# Designing an antibody Fv against a Mycobacteroides franklinii monooxygenase

The target is a monooxygenase from Mycobacteroides franklinii: MSEPIVFINMFELAADKVDAFLAGWKKRAEFMAEQPGFLSFRIHRAIVPGTRFQLVNIATWESIEALTTATGNDRFQSMVREAAAEFDAVAYPAVYHVALEV

The starting Fv, with heavy (HC) and light (LC) chains each numbered sequentially: VH: EVQLVESGGGLVQPGGSLRLSCATSGFKFSHYKMSWVRQAPGKGLVWIGEVERGDGSTNYTPSLKDQFTISRDNAKNTLYLQMNSLRAEDTAVYYCTRDLSGSGGLIFASYDYWGQGTLVTVSS VL: DIQMTQSPSSLSASVGDRVTITCRASQDIYKGLNWYQQKPGKAPKLLIYYATNLQSGVPSRFSGSGSGTDFTFTISSLQPEDIATYYCQQGFSTPYTFGQGTKLEIK

Predicted structure:
């Protein structure tokens, strides 16, 4: 029995581009929410202005296989490439299991 | 158009050193992890290592770690491979390549663009 | 280190044939497997990433399948320009490793 996984994607971009990035991110998020194995997401914006990662997306997926199938989709990748170029955004994605919960 | 162009290969004597360069254009170099891969004549592909975007941290094939150093200059859009204490078994074509991972939530390494390679021959 | 065992090491086939190459990982790599084509004197070219995804510009006769430890690469109808050596490569954990390669020839 596989456990859900936590996907964390940290975005490095200029603080003055965050609002415009988020406006475009909604369309990509709506696409991902339709994909098999998607469970939830929440994107977080930095409170402190000098924070390196101005945006952090935390999502849950049923499995790594579901995540990699969804992220490998050509339409999704085209949308992401356009956004990364437009906003000079660098992403650092990784997957986790919950190690401790209180 | 994405381009990666290796240079600095050539003939070197055993025990010698050589520095390879990979000049890049057509993409935002600072956004991508970069890697070196080599191929000895008539043999398969061997991963050498990689260098991260921001802090320049590196990973290497363990047997090559003490011999090779990968670095990058984001201002010059250039990747480097410093090779030391070269031996005959280091004779190979050396490729630089771009790692697709990180873009679009892609978590596994995949090399979508490769340079043409530069030949290093270690011979007395 | 994760070892990639590719088979066969070489094969000959006729134009129009279905060609299958397999790759086995020494541990679970999920879908972290890539397939490359290398023509003589040229750099490798990415064909398939994450086991099943066709890279942009790659003909649809190429496909990949599998997850975990067992992976398959298929050419549905072999063309003369497909003469090359094919490599699998795991992108799951460093050091990233390649299979030994499969040399494909036309009969």
């Amino acid at each position: 029995m596989s456990e859900p996984i936590v996907f964390i994607n940290m975005f490095e971009l200029a603080a003055d581009k965050v609002d415009a990035f988020l406006a475009g991110w909604k369309k990509r998020a709506e696409f991902m929410a339709e994909q098999p194995g998607f469970l939830s997401f929440r994107i977080h914006r930095a409170i402190v202005p000098g924070t390196r990662f101005q945006l952090v997306n935390i999502a849950t997926w049923e499995s790594i296989e579901a995540l990699t199938t969804a992220t490998g989709n050509d339409r999704f990748q085209s949308m992401v490439r356009e956004a990364a170029a437009e906003f000079d955004a660098v992403a650092y994605p990784a997957v986790y299991h919950v190690a401790l919960e209180v | 158009e994405v381009q990666l162009v290796e240079s600095g290969g050539g003939l070197v004597q055993p025990g010698g050193s050589l520095r390879l360069s990979c000049a890049t254009s057509g993409f935002k170099f600072s956004h991508y992890k970069m890697s070196w891969v080599r191929q000895a004549p008539g043999k398969g592909l061997v991963w050498i290592g990689e260098v991260e975007r921001g802090d320049g941290s590196t990973n290497y094939t363990p047997s090559l770690k003490d011999q090779f150093t990968i670095s990058r200059d984001n201002a010059k859009n250039t990747l480097y491979l410093q090779m030391n204490s070269l031996r005959a078994e280091d004779t190979a074509v050396y490729y630089c390549t771009r790692d697709l991972s990180g873009s679009g939530g892609l978590i596994f390494a995949s090399y979508d663009y490769w340079g043409q390679g530069t030949l290093v021959t270690v011979s007395s | 280190d994760i070892q990639m065992t590719q088979s066969p090491s070489s094969l000959s086939a006729s134009v129009g044939d279905r060609v299958t190459i397999t790759c086995r990982a020494s541990q679970d790599i999920y879908k972290g497997l890539n397939w490359y084509q290398q023509k003589p004197g040229k750099a490798p070219k990415l064909l398939i990433y994450y086991a099943t995804n066709l890279q942009s510009g790659v003909p649809s006769r190429f496909s990949g399948s599998g997850s975990g430890t067992d992976f398959t690469f298929t050419i549905s109808s072999l063309q003369p320009e497909d003469i090359a050596t094919y490599y699998c490569q795991q992108g799951f954990s460093t050091p990233y490793t390649f299979g030994q390669g499969t040399k494909l020839e036309i009969k």

All structures and binding outcomes here are computed predictions, not measurements.

## The HC loops and LC CDR-L1

Trial 1, HC I107F, leaves predicted binding about the same. In CDR-H3, the isoleucine lies against target T68, P93 and V95. Phenylalanine trades target P93 for F7, I64 and L67, while HC L106 loses target T71. This largely hydrophobic patch seems to accept either side chain, and isoleucine stays.

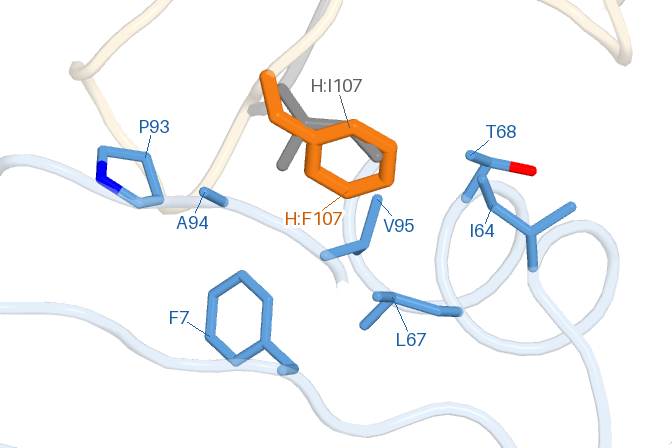
HC I107F beside target F7, I64, L67, T68, P93 and V95, with the old side chain gray, the new one orange and the target residues blue. Here and below, any dashes link polar atoms that lie close in one sampled model; a bond that most other predictions lack is treated as absent in the text.

With HC H31L + LC K31R, trial 2 is predicted to bind more tightly and becomes the best design so far. In CDR-H1, histidine hydrogen-bonds to target D88 and touches D88 and V90; leucine gives up the bond and rests against target A84 and D88. In CDR-L1, arginine keeps lysine's packing against target E65 and hydrogen bond to T69. Leucine may suit its partly nonpolar surroundings, but neither mutation can be credited alone.

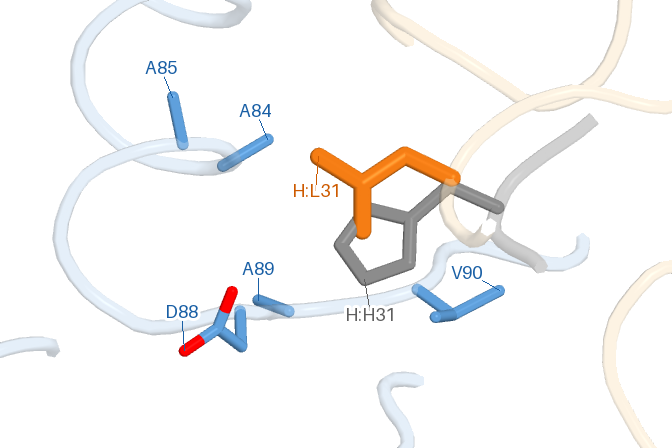
HC H31L near target A84, D88 and V90.

Trial 3, HC L31V + HC F108R, is predicted to bind far more weakly, and both mutations are dropped. Valine reaches only target A84. In CDR-H3, arginine abandons the phenylalanine's seat on target I64 and T68 and merely grazes P93. The Fv shifts, making new contacts with target Q77 and R81 but losing those of HC G104 and L106. Replacing a well-packed ring with a charge is a plausible cause, though it is not tested alone.

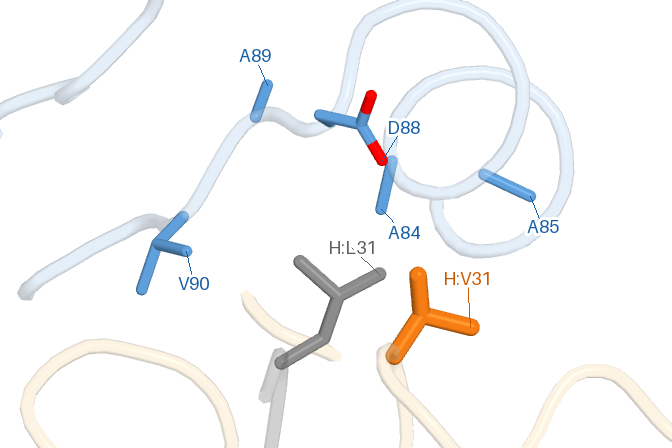
HC L31V with target A84, D88 and V90.

HC E52W weakens predicted binding in trial 4 and is not kept. The CDR-H2 glutamate hardly reaches target Y92, whereas tryptophan lies against it. That added contact does not explain the loss.

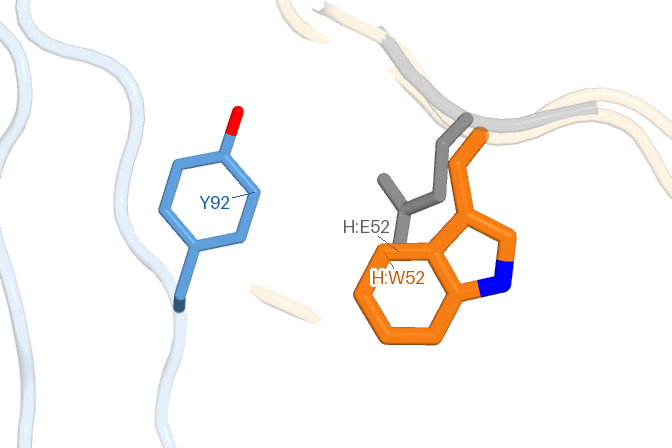
HC E52W next to target Y92.

In trial 5, HC I107D is predicted to bind much more weakly, so isoleucine stays. Its contacts, now with target F7, T68, P93 and V95, shrink to a brush with P93. LC Y50 also loses target T68, and LC S67 its hydrogen bond to target E65. A carboxylate probably sheds water here without compensation, while isoleucine and phenylalanine both cover the nonpolar surface.

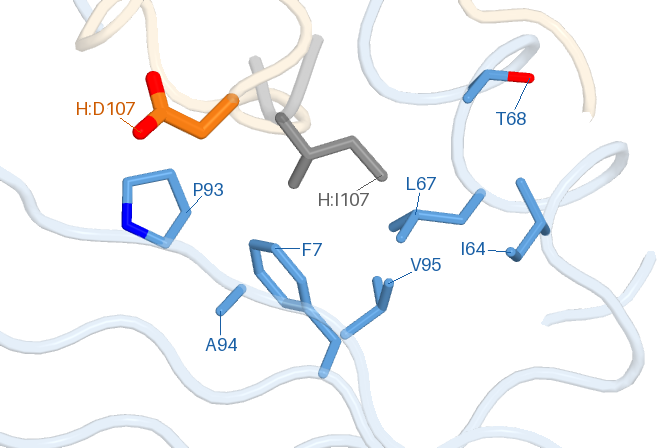
HC I107D among target F7, T68, P93 and V95.

Trial 6, HC R53P, makes little difference to predicted binding and is not carried forward. The CDR-H2 arginine lies along target V90 and Y92 and hydrogen-bonds to the A91 backbone; proline keeps only V90. LC S67 loses its bond to target E65, but a salt bridge from HC D55 to target R52 and a hydrogen bond from LC N53 to target G72 may compensate.

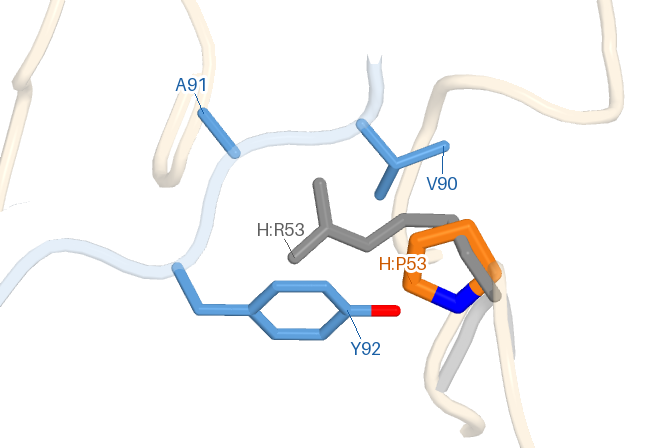
HC R53P beside target V90, A91 and Y92.

## CDR-H3 and CDR-H2 along the target's strand and helix

Trial 7, HC G102V, is predicted to bind more weakly, and glycine stays. This CDR-H3 glycine just skims target A91 and P93, while valine presses against P93. The loop may need glycine's small size or backbone freedom.

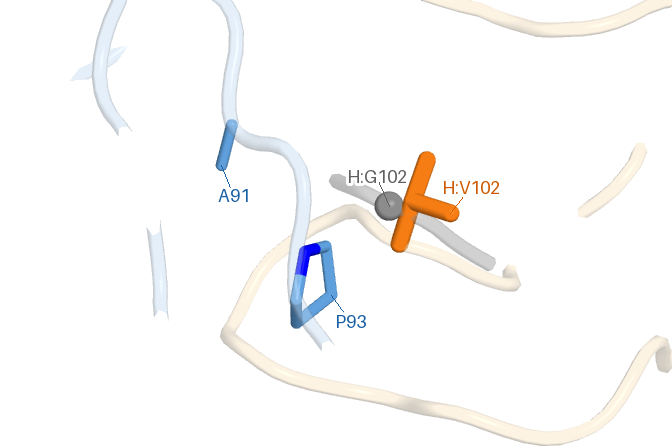
HC G102V near target A91 and P93.

Predicted binding is essentially unchanged by HC A109N in trial 8, so alanine remains. Neither side chain makes lasting contact with the target from this CDR-H3 position, and a new hydrogen bond from HC S103 to target R81 brings no evident benefit.

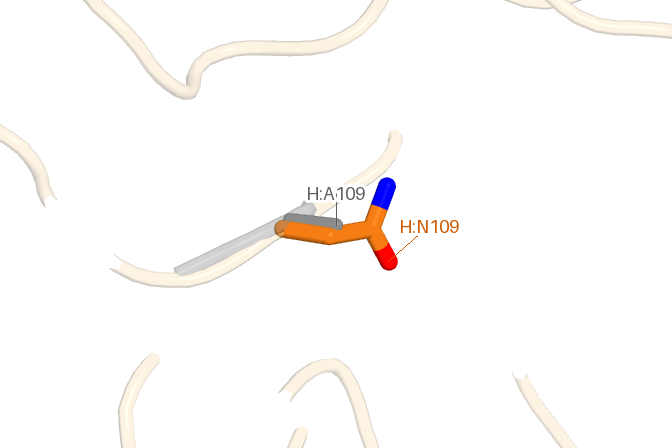
HC A109N, with no target residue close enough to draw.

HC R53I, trial 9, is predicted to bind more weakly and is set aside. Like proline, isoleucine keeps target V90 but loses Y92 and the A91 hydrogen bond. No new contacts appear elsewhere, which may be why it fares worse than proline.

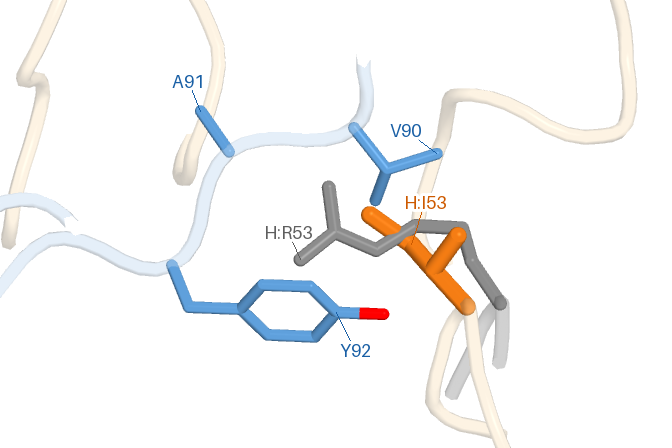
HC R53I with target V90, A91 and Y92.

In trial 10, HC G104T tightens predicted binding and joins the best design so far. Threonine retains glycine's backbone hydrogen bond to target Q77 and adds packing against R81 on the same helix. HC L100 now meets target R81 too, while HC S103 and LC N53 hydrogen-bond to the backbones of target A91 and G72, respectively. A small branched side chain may help settle CDR-H3 in place.

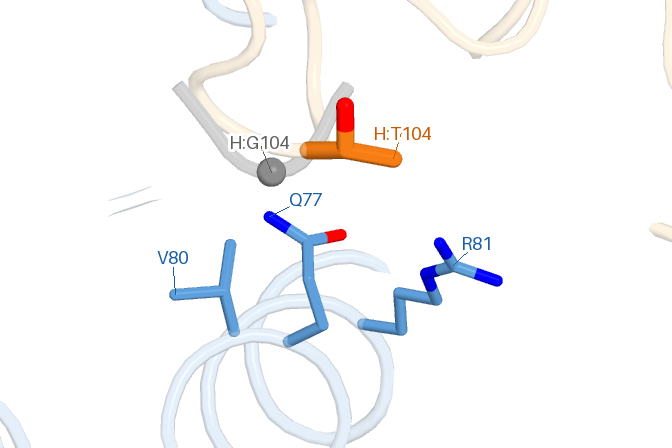
HC G104T beside target Q77, V80 and R81.

Trial 11, HC L100E, is predicted to bind about as tightly, and leucine stays. Its packing against target R81 becomes a salt bridge, and HC D112 forms another with the same arginine. The cost of desolvating these charges may cancel their attraction.

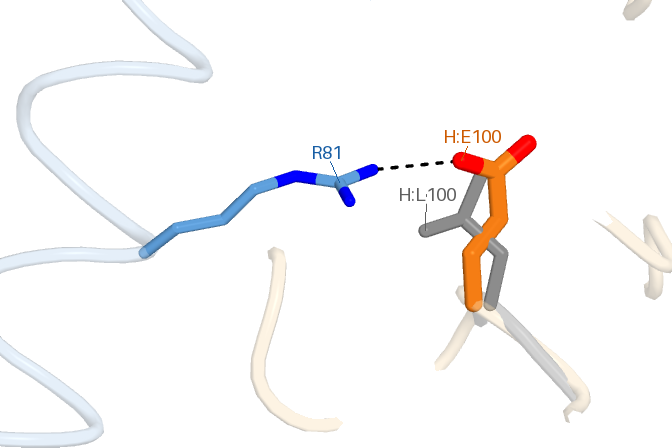
HC L100E next to target R81.

With HC G102L, trial 12 is predicted to bind far more weakly. Where glycine skims the strand, leucine sits on target P93, and HC S103 loses its bond to the target A91 backbone. Together with valine, this suggests that bulk here disturbs the loop's fit. Glycine is retained.

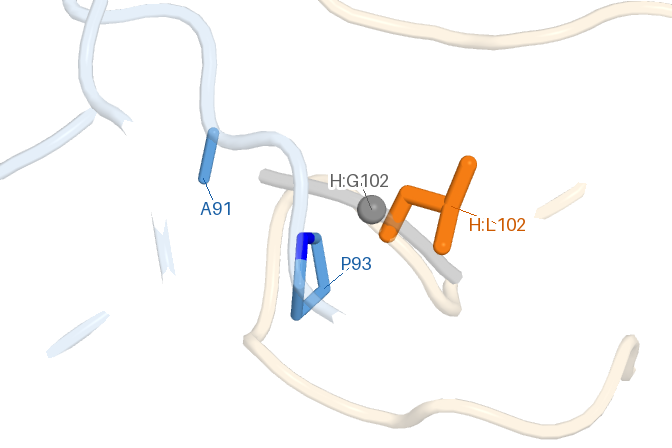
HC G102L with target A91 and P93.

HC T104I sharply weakens predicted binding in trial 13 and is dropped. Isoleucine touches target Q77, V80 and R81 but lacks threonine's backbone bond to Q77. HC L100, S103 and L106 lose their contacts with target R81, A91 and Q77, respectively, although HC G54 and LC Y49 gain hydrogen bonds. Branching alone seems insufficient; threonine's smaller size or its hydroxyl probably matters.

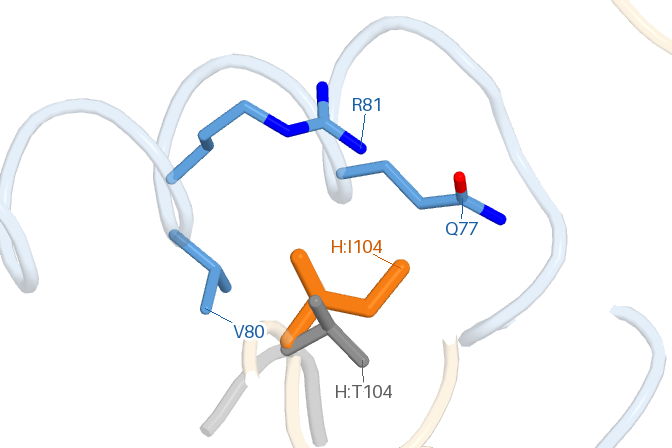
HC T104I near target Q77, V80 and R81.

## CDR-L2 and the HC loops at the target's helices

Trial 14, LC N53T, has no appreciable effect on predicted binding, so asparagine stays. At this CDR-L2 position, a hydrogen bond to the target G72 backbone gives way to simple packing on that glycine, and HC I107 loses target T68. The bond appears dispensable.

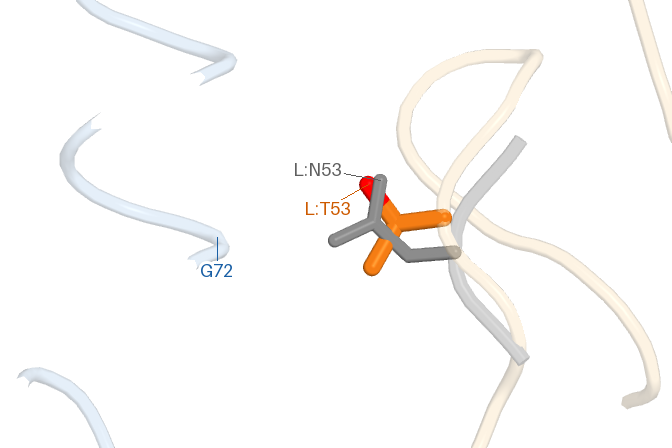
LC N53T beside target G72.

In trial 15, HC T104N is predicted to bind more weakly, and threonine stays. Asparagine keeps the backbone bond to target Q77 and adds packing and a side-chain hydrogen bond there, but both it and HC L100 lose target R81. Of the residues tried at this position, only threonine combines the backbone bond with packing on that arginine, which may explain its advantage.

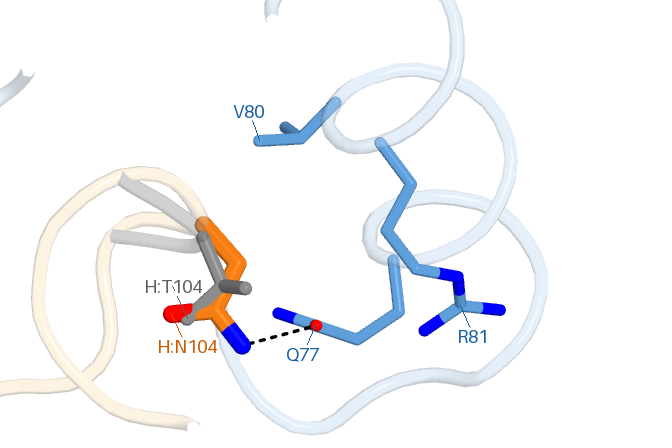
HC T104N with target Q77, V80 and R81.

LC Y50Q, trial 16, is predicted to bind more tightly and gives the new best design so far. The CDR-L2 tyrosine rests against target T68; glutamine keeps that contact and also hydrogen-bonds to its backbone. The new bond plausibly outweighs HC I107 losing touch with target T68.

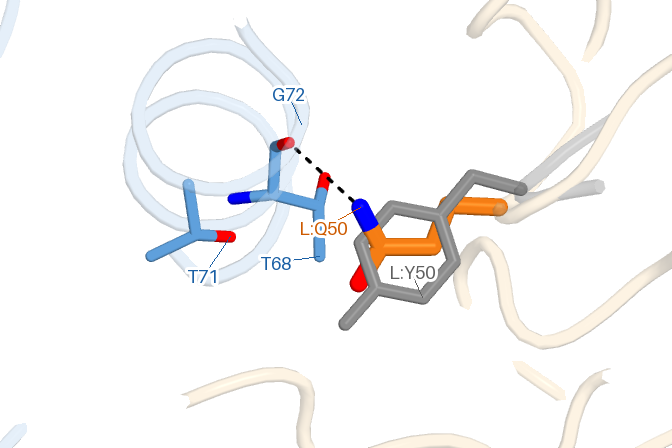
LC Y50Q near target T68, T71 and G72.

Trial 17, HC L31K + HC L100P, is predicted to bind much more weakly, and neither mutation is kept. Lysine loses leucine's contact with target A84 but gains a salt bridge to D88 and a hydrogen bond to its backbone. Proline gives up the packing on target R81, and HC K28 leaves target A85. New contacts from HC T104 and I107, and the separation of HC R98 from like-charged target R81, evidently do not compensate. Proline may distort CDR-H3, but the two effects cannot be separated.

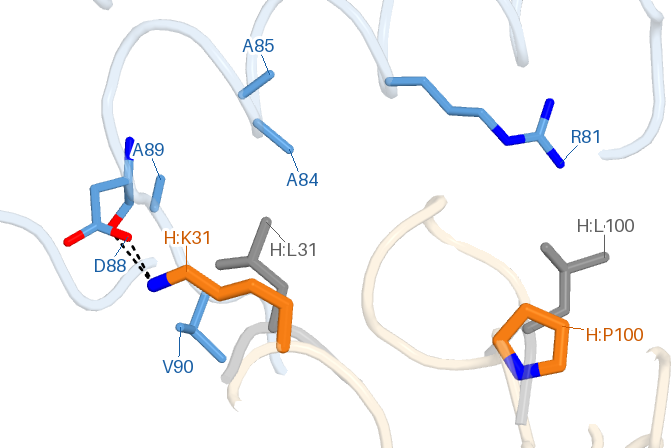
HC L31K + HC L100P with target R81, A84, A85, D88 and V90.

## The whole interface

The best design overall comes from trial 16 and carries HC H31L + HC G104T + LC K31R + LC Y50Q. It is predicted to bind far more tightly than the starting Fv, with a confidently modelled interface.

Its sequence: VH: EVQLVESGGGLVQPGGSLRLSCATSGFKFSLYKMSWVRQAPGKGLVWIGEVERGDGSTNYTPSLKDQFTISRDNAKNTLYLQMNSLRAEDTAVYYCTRDLSGSTGLIFASYDYWGQGTLVTVSS VL: DIQMTQSPSSLSASVGDRVTITCRASQDIYRGLNWYQQKPGKAPKLLIYQATNLQSGVPSRFSGSGSGTDFTFTISSLQPEDIATYYCQQGFSTPYTFGQGTKLEIK

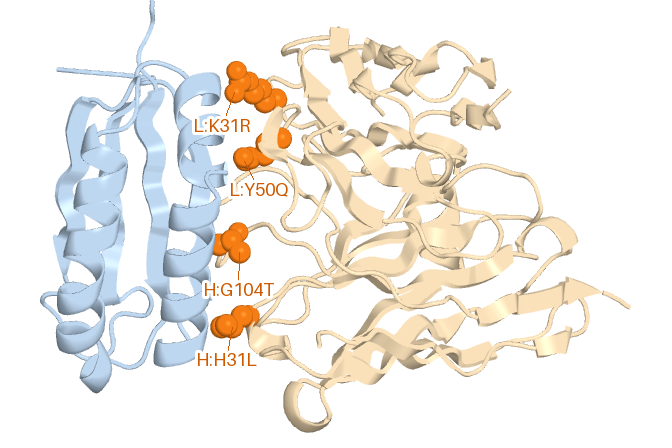
The final complex, with the target pale blue, the binder pale orange and side chains that differ from the start as orange spheres.

The predictions favor a hydrophobic stretch of CDR-H3: HC L106 on target T71 and Q77, isoleucine or phenylalanine at HC 107 over target F7 and V95, and HC F108 on target I64 and T68. Earlier in the loop, they favor glycine at HC 102 and threonine at HC 104, with either leucine or glutamate at HC 100 to meet target R81.

Around this core, they favor polar side chains that reach the target's backbone: HC R53 to A91, HC K28 to A85, LC Q50 to T68 and LC Y49 to G72. Leucine at HC 31, near target A84 and D88, and arginine at LC 31, near target E65 and T69, are favored as a pair.

The predictions argue against aspartate at HC 107 and probably charge at HC 108, bulk at HC 102, tryptophan at HC 52, isoleucine at HC 53, and isoleucine or asparagine at HC 104. Extra packing or a new salt bridge does not by itself improve predicted binding, so each mutation needs judging by what its neighbors keep as well.